Side-chain swaps in a minibinder against a Bacteroidota histidine phosphatase family protein

The target is a histidine phosphatase family protein from Bacteroidota, possibly a single domain of it. Its site combines helices, loops and a short strand, and faces the second and third helices of a 71-residue minibinder. All structures and binding effects described here are predicted by computation, and none has been measured.

Target sequence: MERKLFIIRHGKSSWDHQGLDDIDRPLAERGIQNAEEMSKRLANEGLIPELLLSSPASRALNTALIMARFWRLKPMALQIHESLYDAYISDIEKVVSGVSSNVHSLAIFGHNPSWTAYANQFLSDPLDNLPTAGVVVVTLKSESWNGIGRGHVKEIHVDYPKRRRY

Starting binder: MTELEKLNKEFGIDDPISKKARNLIKKLMALKKEAEEEGEEGEEFAEYYDKLIELNNAWLRLYLKEIEAEK

In silico complex, binder last:
């Protein structure tokens, strides 16, 4: 059964705020623009997830909200998962493995270095770095979200704001 | 009346998700106010916070309507 996993790093954020906790750092203007652009590119490719799982961090949640708005997703399509903030790969795997088998397209929004490391588990040619607002879409053949890995992969789509498009 | 105040008056729902969204909006509004107090240098940041505030308020309204309809 075909499934699509969207691995999305949050948009660019700002560090220009004295006394602000990391979790509350907002998206920068460039981050907003890039999230909008990337949501358009994905939609133009027919790649729209039905369920979004986000880190609670402002920058990740707002990246997900920008995309959900463009994709016209219902508000219940977005869930906040606390373990996606400061996540190890094992935290990401636990969250993904818990998703209902009725879901066929799933996006996760979070942070490096674990987002790059998690994406690389599916890639034969690993990324050095998933850029902010960068997306890896993994097309999988699997009956569930539990235990997905490189052996389930059928197709990979990688895109990010500064990717040259000839 | 701010959009958040309107939402609070219109909806009596305070589940964990709406509480998170409300807190985030309040923090963005505080950042906007602080940016406005920094004069010309802060004006650019205040505009970006406005965009984020609108985004979150719009989503929260849709979320609250959906939850209310499910009661």
């Amino acid at each position: 059964m075909e499934r699509k996993l969207f691995i999305i790093r949050h948009g660019k954020s700002s560090w220009d705020h004295q006394g602000l906790d990391d979790i509350d750092r907002p998206l920068a203007e460039r981050g907003i623009q890039n999230a909008e652009e990337m949501s358009k590119r994905l939609a133009n490719e027919g790649l729209i997830p039905e369920l979004l799982l986000s880190s609670p961090a402002s920058r990740a949640l707002n990246t997900a909200l920008i995309m959900a708005r463009f994709w016209r997703l219902k508000p219940m399509a977005l869930q906040i998962h606390e373990s996606l903030y400061d996540a190890y790969i094992s935290d990401i795997e636990k969250v993904v493995s818990g998703v209902s088998s009725n879901v066929h397209s799933l996006a996760i929004f979070g942070h490096n270095p674990s987002w790059t490391a998690y994406a690389n588990q599916f890639l034969s040619d690993p990324l050095d770095n998933l850029p902010t607002a960068g997306v890896v879409v993994v097309t999988l053949k699997s009956e569930s979200w539990n235990g997905i890995g490189r052996g389930h992969v059928k197709e990979i789509h990688v895109d990010y704001p500064k990717r040259r498009r000839y | 009346m701010t959009e958040l105040e309107k939402l609070n008056k219109e909806f009596g729902i305070d589940d964990p998700i709406s509480k998170k969204a409300r807190n985030l909006i309040k923090k963005l509004m505080a950042l906007k106010k602080e940016a406005e107090e920094e004069g010309e240098e802060g004006e650019e940041f205040a505009e970006y916070y406005d965009k984020l505030i609108e985004l979150n308020n719009a989503w929260l309204r849709l979320y609250l309507k959906e939850i209310e309809a499910e009661k």

Each mutant is compared with the parent, meaning the best design up to that point. Swaps are always in the binder.

1. Y48V replaces a tyrosine in the binder's third helix that rests against target Glu29. The mutant scores far below the parent. No reliable bound arrangement emerges, so its contacts cannot be read; a short, nonpolar valine may be unable to engage this part of the target.

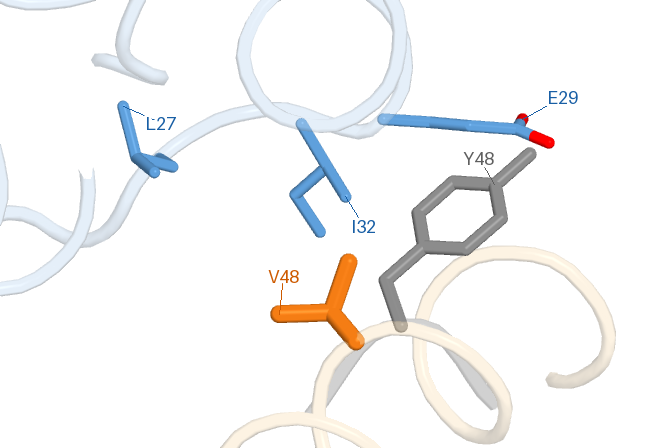
Y48V laid onto the parent's pose near target Leu27, Glu29 and Ile32, with the old side chain gray, the new one orange and target residues blue. Only one of the repeated predictions is pictured each time, with dashes for its possible hydrogen bonds; the text goes by what most predictions agree on, which may be fewer bonds.

2. K20R/L28F alters the second helix, where Lys20 lies against target Pro56 and Ile80, and Leu28 only grazes target Pro26 and Asn62. Predicted binding is greatly improved, and this mutant becomes the parent. Arg20 keeps the Ile80 contact, forms a salt bridge with target Asp24 and hydrogen-bonds to the target backbone at Ile23 and Pro56, while Phe28 settles against Pro26. Elsewhere, binder Ile17 reaches the target strand and binder Tyr48 bonds to the backbone of target Leu27. Arginine's multiple hydrogen-bond donors and the ring's broad face could both help, but their shares cannot be separated.

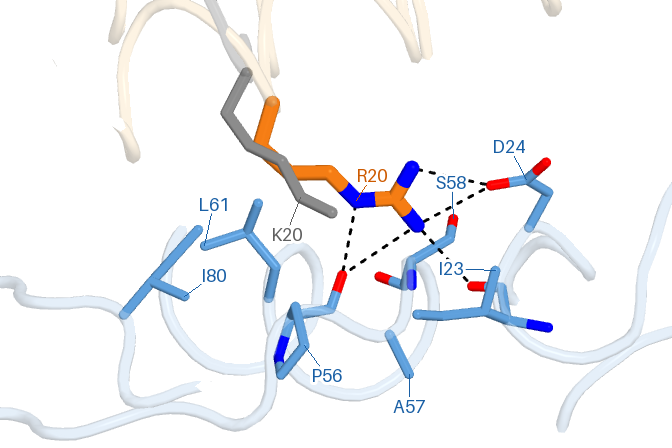
K20R among target Ile23, Asp24, Pro56 and Ile80.

3. R20F exchanges that arginine, with its salt bridge and two backbone bonds, for an aromatic ring. The swap is predicted to be severely damaging. Phe20 touches target Pro56, Leu61 and Ile80 but makes none of the polar links, and binder Ile17 loses the strand. Hydrophobic packing alone seems a poor substitute here.

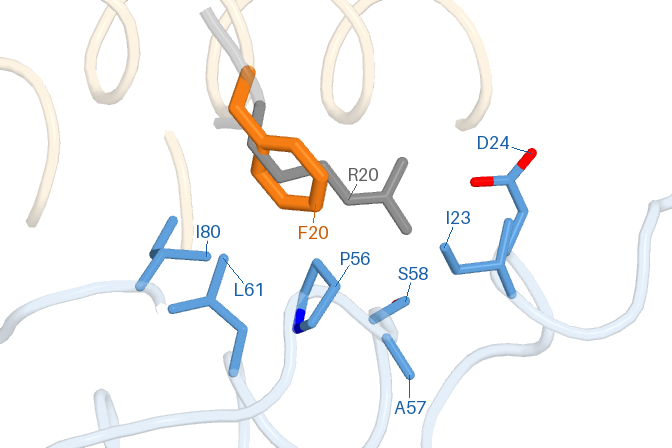
R20F beside target Asp24, Pro56, Leu61 and Ile80.

4. L24N/E54K changes Leu24, which sits against target Ser58, and third-helix Glu54, which pairs with target Arg69. The mutant comes out far behind in the prediction. Asn24 barely reaches the surface, Lys54 has no steady partner, and binder Arg20 trades its Asp24 and backbone links for a salt bridge with target Glu82. Lost packing, a positive charge near Arg69, or both could be responsible.

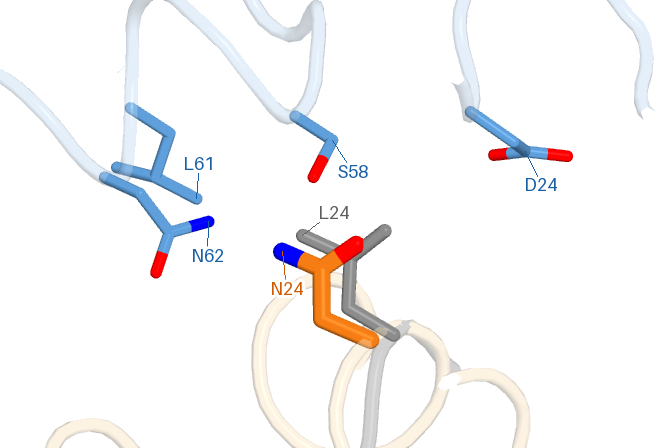
L24N near target Asp24, Ser58, Leu61 and Asn62.

5. E66N shortens a glutamate late in the third helix that touches target Met76 and hydrogen-bonds to its backbone. Predicted binding is reduced. Asn66 still touches Met76, but the bond is gone, perhaps because the shorter side chain cannot reach.

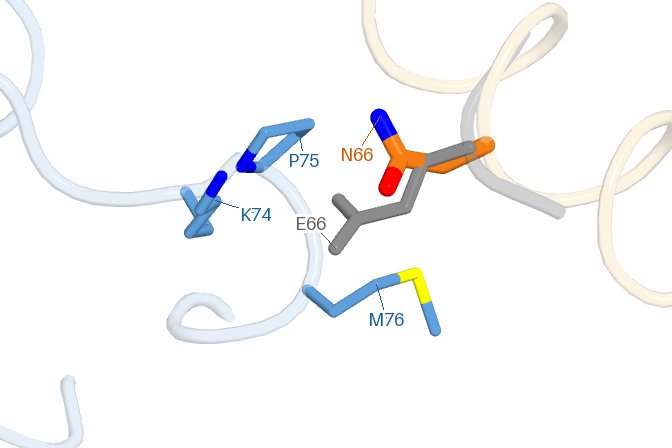
E66N next to target Pro75 and Met76.

6. L24I puts an isomer in place of the leucine against target Ser58. The swap is predicted to be tolerated, without a clear gain, and the parent stays. Ile24 makes the same contact, suggesting that either aliphatic shape fits.

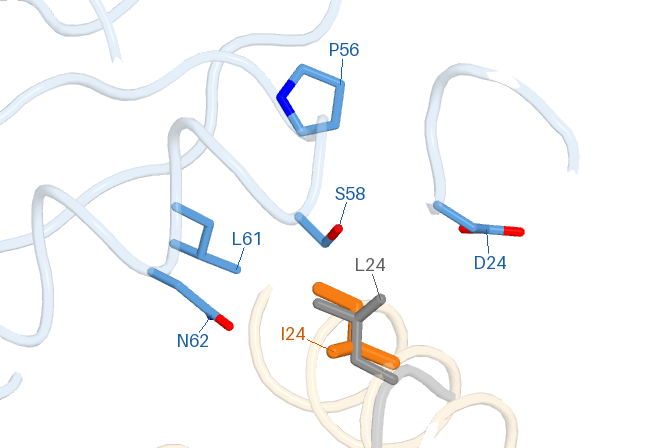
L24I facing target Ser58 and Leu61.

7. L31W enlarges a second-helix leucine that touches target Leu20. The mutant is expected to be a weaker binder. Tryptophan keeps that contact and adds target His17 and Pro26, so the contacts do not explain the decline.

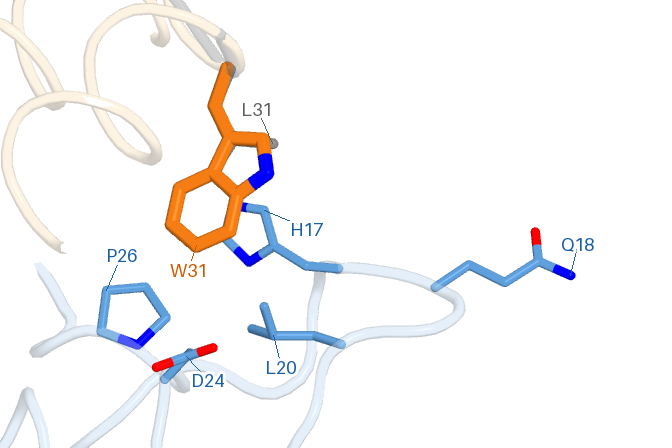
L31W near target His17, Leu20 and Pro26.

8. E66V returns to the glutamate bonded to the backbone of target Met76. This mutant scores below the parent. Val66 lies against target Pro75 and Met76, but its side chain cannot hydrogen-bond, and binder Trp59 loses Pro75. Together with E66N, this suggests that the glutamate's backbone bond is worth more than simple packing.

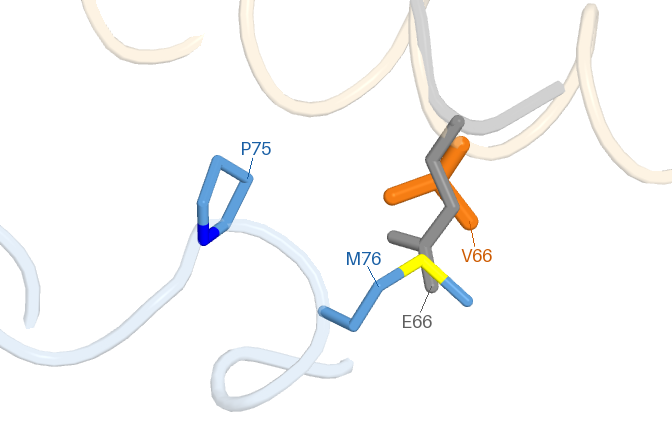
E66V beside target Pro75 and Met76, with the old binder laid onto the new pose.

9. Y48F removes the hydroxyl from Tyr48, which in this parent touches target His17, Leu27, Ala28 and Glu29 and bonds to the Leu27 backbone. The swap is predicted to be damaging. Phe48 lies against target Ala28, Glu29 and Ile32 without that bond, and the polar links of binder Glu54 and Glu66 also disappear. The hydroxyl probably helps fix the binder against this loop.

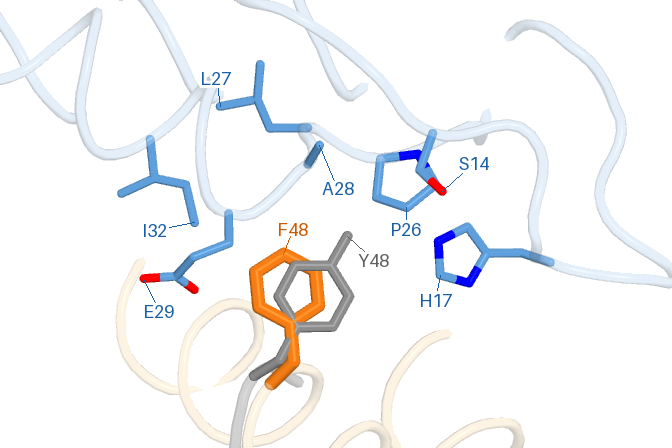
Y48F among target His17, Leu27, Ala28, Glu29 and Ile32.

10. L62M replaces a third-helix leucine that only brushes target Pro75. Predicted binding is essentially unchanged, and the swap is not kept. Met62 meets the proline more fully, but the added contact apparently counts for little.

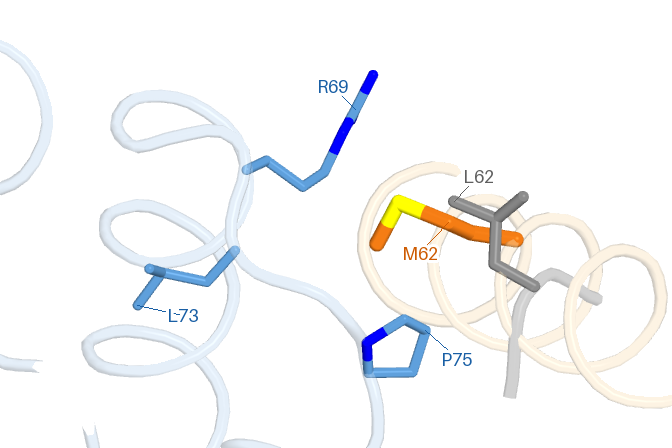
L62M near target Leu73 and Pro75.

11. Y49F takes the hydroxyl from Tyr49, which rests on target His17 and hydrogen-bonds to it. In the prediction, the mutant comes out behind. Phe49 loses His17 and scarcely touches target Pro26, while binder Glu54 and Glu66 lose their partners. A polar link to His17 may help hold the helix in place.

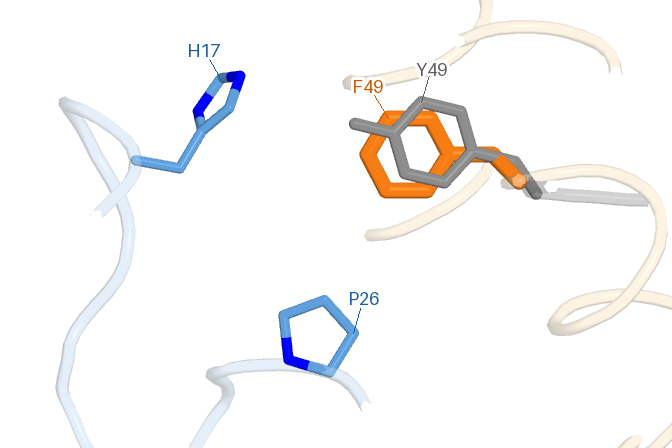
Y49F with target His17 and Pro26.

12. Y48Q substitutes a flexible amide for the tyrosine that spans target His17 and Leu27 to Glu29 and bonds to the Leu27 backbone. The mutant scores above the parent and takes its place. Gln48 retains the backbone bond, adds one to target Ser14 and touches Ala28. Nearby, binder Tyr49, Lys51 and Leu52 gain contacts with target Pro26, Ile32 and Leu27, respectively. Set beside valine and phenylalanine, glutamine suggests that hydrogen bonding matters more here than a ring.

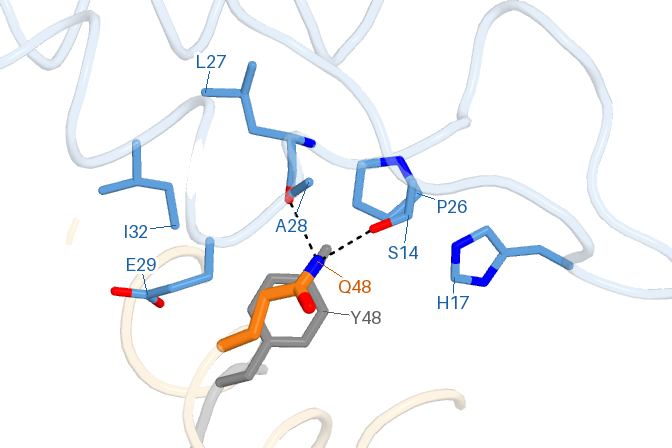
Y48Q among target Ser14, Leu27, Ala28 and Glu29.

13. E54D shortens the glutamate paired with target Arg69. The mutant scores about level with the parent, which is retained. Asp54 has no steady target contact, so the salt bridge appears dispensable, at least while the charge stays negative.

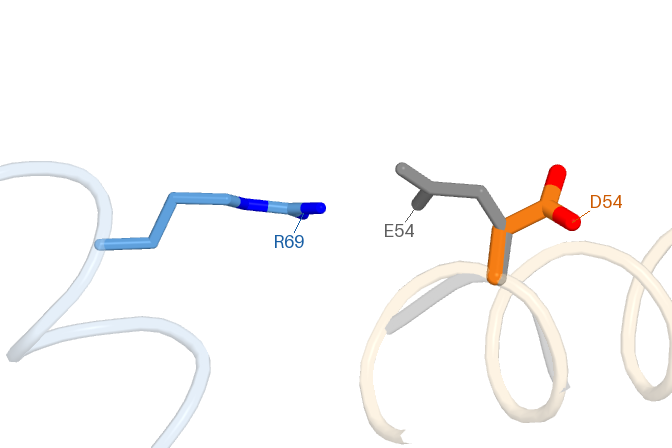
E54D opposite target Arg69.

14. A21F places a ring at a second-helix alanine with no steady target contact. The swap is predicted to be neutral and is not carried forward. Phe21 reaches target Leu61 and Leu65, and binder Trp59 gains contacts, but binder Ile17 and Arg20 lose some packing. The gains and losses may cancel.

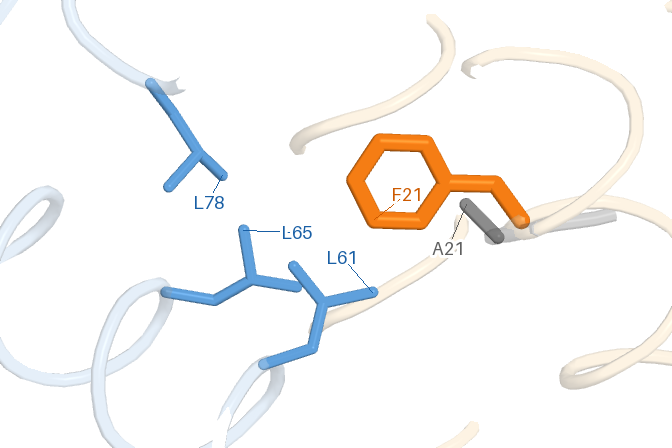
A21F near target Leu61, Leu65 and Leu78.

15. F45E/Y49L changes third-helix Phe45, which has no steady partner, and Tyr49, which bonds to target His17 and touches target Pro26. Predicted binding is about unchanged, leaving the parent in place. Leu49 keeps the proline contact, and Glu45 now hydrogen-bonds to His17. One position plausibly takes over the polar role of the other.

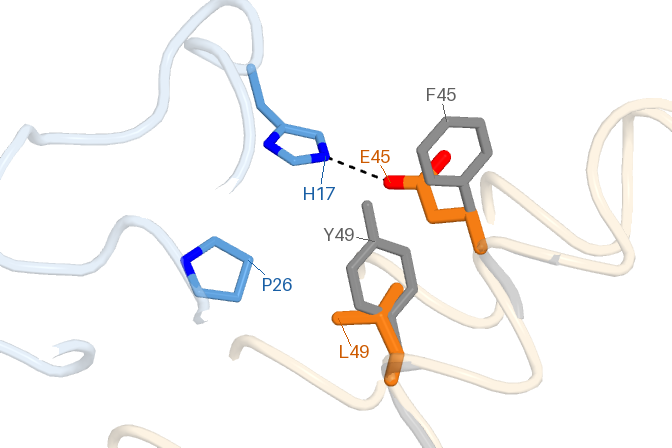
F45E/Y49L beside target His17 and Pro26.

16. A21F/Q48V pairs the ring at the non-contacting Ala21 with replacement of Gln48, which bonds to target Ser14 and the Leu27 backbone. The mutant is expected to be a much weaker binder. Its placement on the target is too uncertain to assign contacts. Since A21F alone is tolerated in the prediction and Val48 also fares badly in the first mutant, the valine is the likely cause.

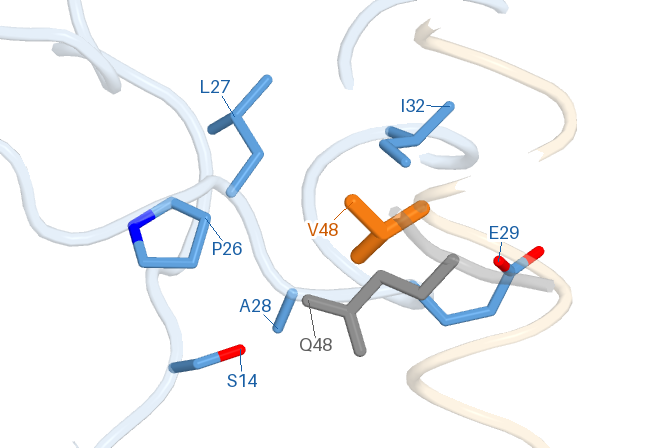
Q48V laid onto the parent's pose near target Ser14, Leu27 and Ala28.

17. L52A/L55I alters two leucines in the middle of the third helix: Leu52 touches target Pro26, Leu27 and Ile32, and Leu55 touches target Asn62, Leu65 and Ile66. Predicted binding is sharply reduced. No dependable model of the complex results. Shrinking one side chain and moving the branch of the other may disrupt the central hydrophobic fit, though neither swap is tested alone.

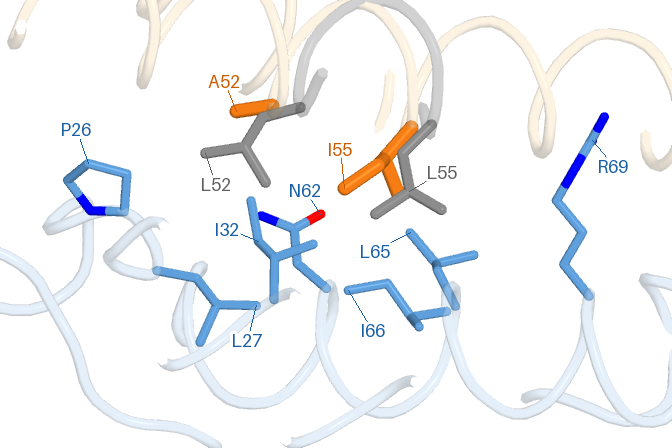
L52A/L55I against target Pro26, Leu27, Ile32, Asn62, Leu65 and Ile66.

18. F28L/Y49L replaces two rings that touch target Pro26, of which Tyr49 also bonds to target His17. The mutant scores below the parent. Leu49 keeps Pro26, Leu28 only skims the surface, and binder Ile17 leaves the target strand. Unlike in F45E/Y49L, no glutamate supplies the His17 bond, so its loss, the thinner packing, or both may explain the result.

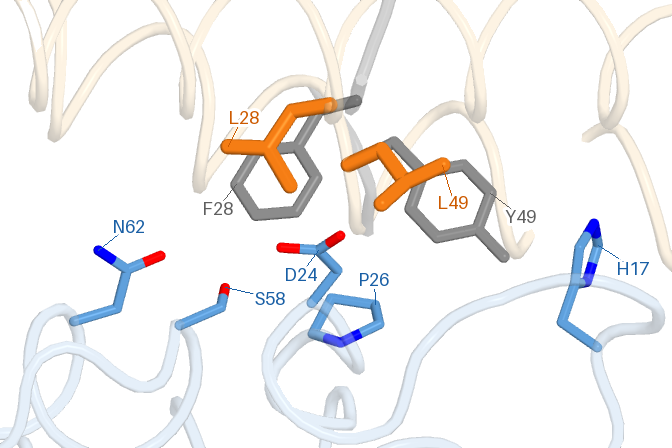
F28L/Y49L near target His17, Pro26, Ser58 and Asn62.

The best design overall carries K20R/L28F/Y48Q. It scores far above the starting binder, and its interface is predicted with confidence.

Final binder: MTELEKLNKEFGIDDPISKRARNLIKKFMALKKEAEEEGEEGEEFAEQYDKLIELNNAWLRLYLKEIEAEK

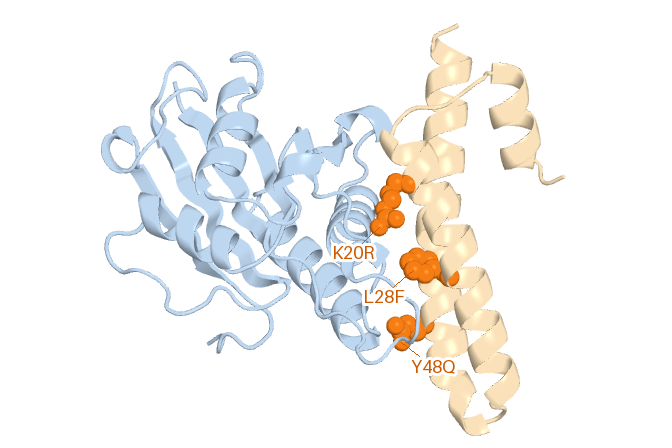
The final complex, with the target pale blue, the binder pale orange and side chains that differ from the start as orange spheres.

The predictions favor a hydrophobic center held by well-placed polar side chains. Binder Leu52 and Leu55 cover the target surface around Leu27, Ile32, Leu65 and Ile66, supported by Phe28 on target Pro26 and leucine or isoleucine at binder position 24. Among the polar positions, they favor arginine at 20 for target Asp24 and the nearby backbone, glutamine at 48 for target Ser14 and the Leu27 backbone, and glutamate at 66 for the backbone of target Met76. They also favor a hydrogen-bond partner for target His17, either binder Tyr49 or Glu45. Binder Ile17, Asn56, Trp59 and Tyr63 contribute contacts but remain untested.

The swaps to avoid, by these predictions, are those that strip the polar links without replacing them, above all valine at binder position 48 and phenylalanine at 20, along with the pairs L52A/L55I and L24N/E54K. Extra packing at binder positions 21 and 62 brings no predicted gain, and tryptophan at 31 brings a predicted loss.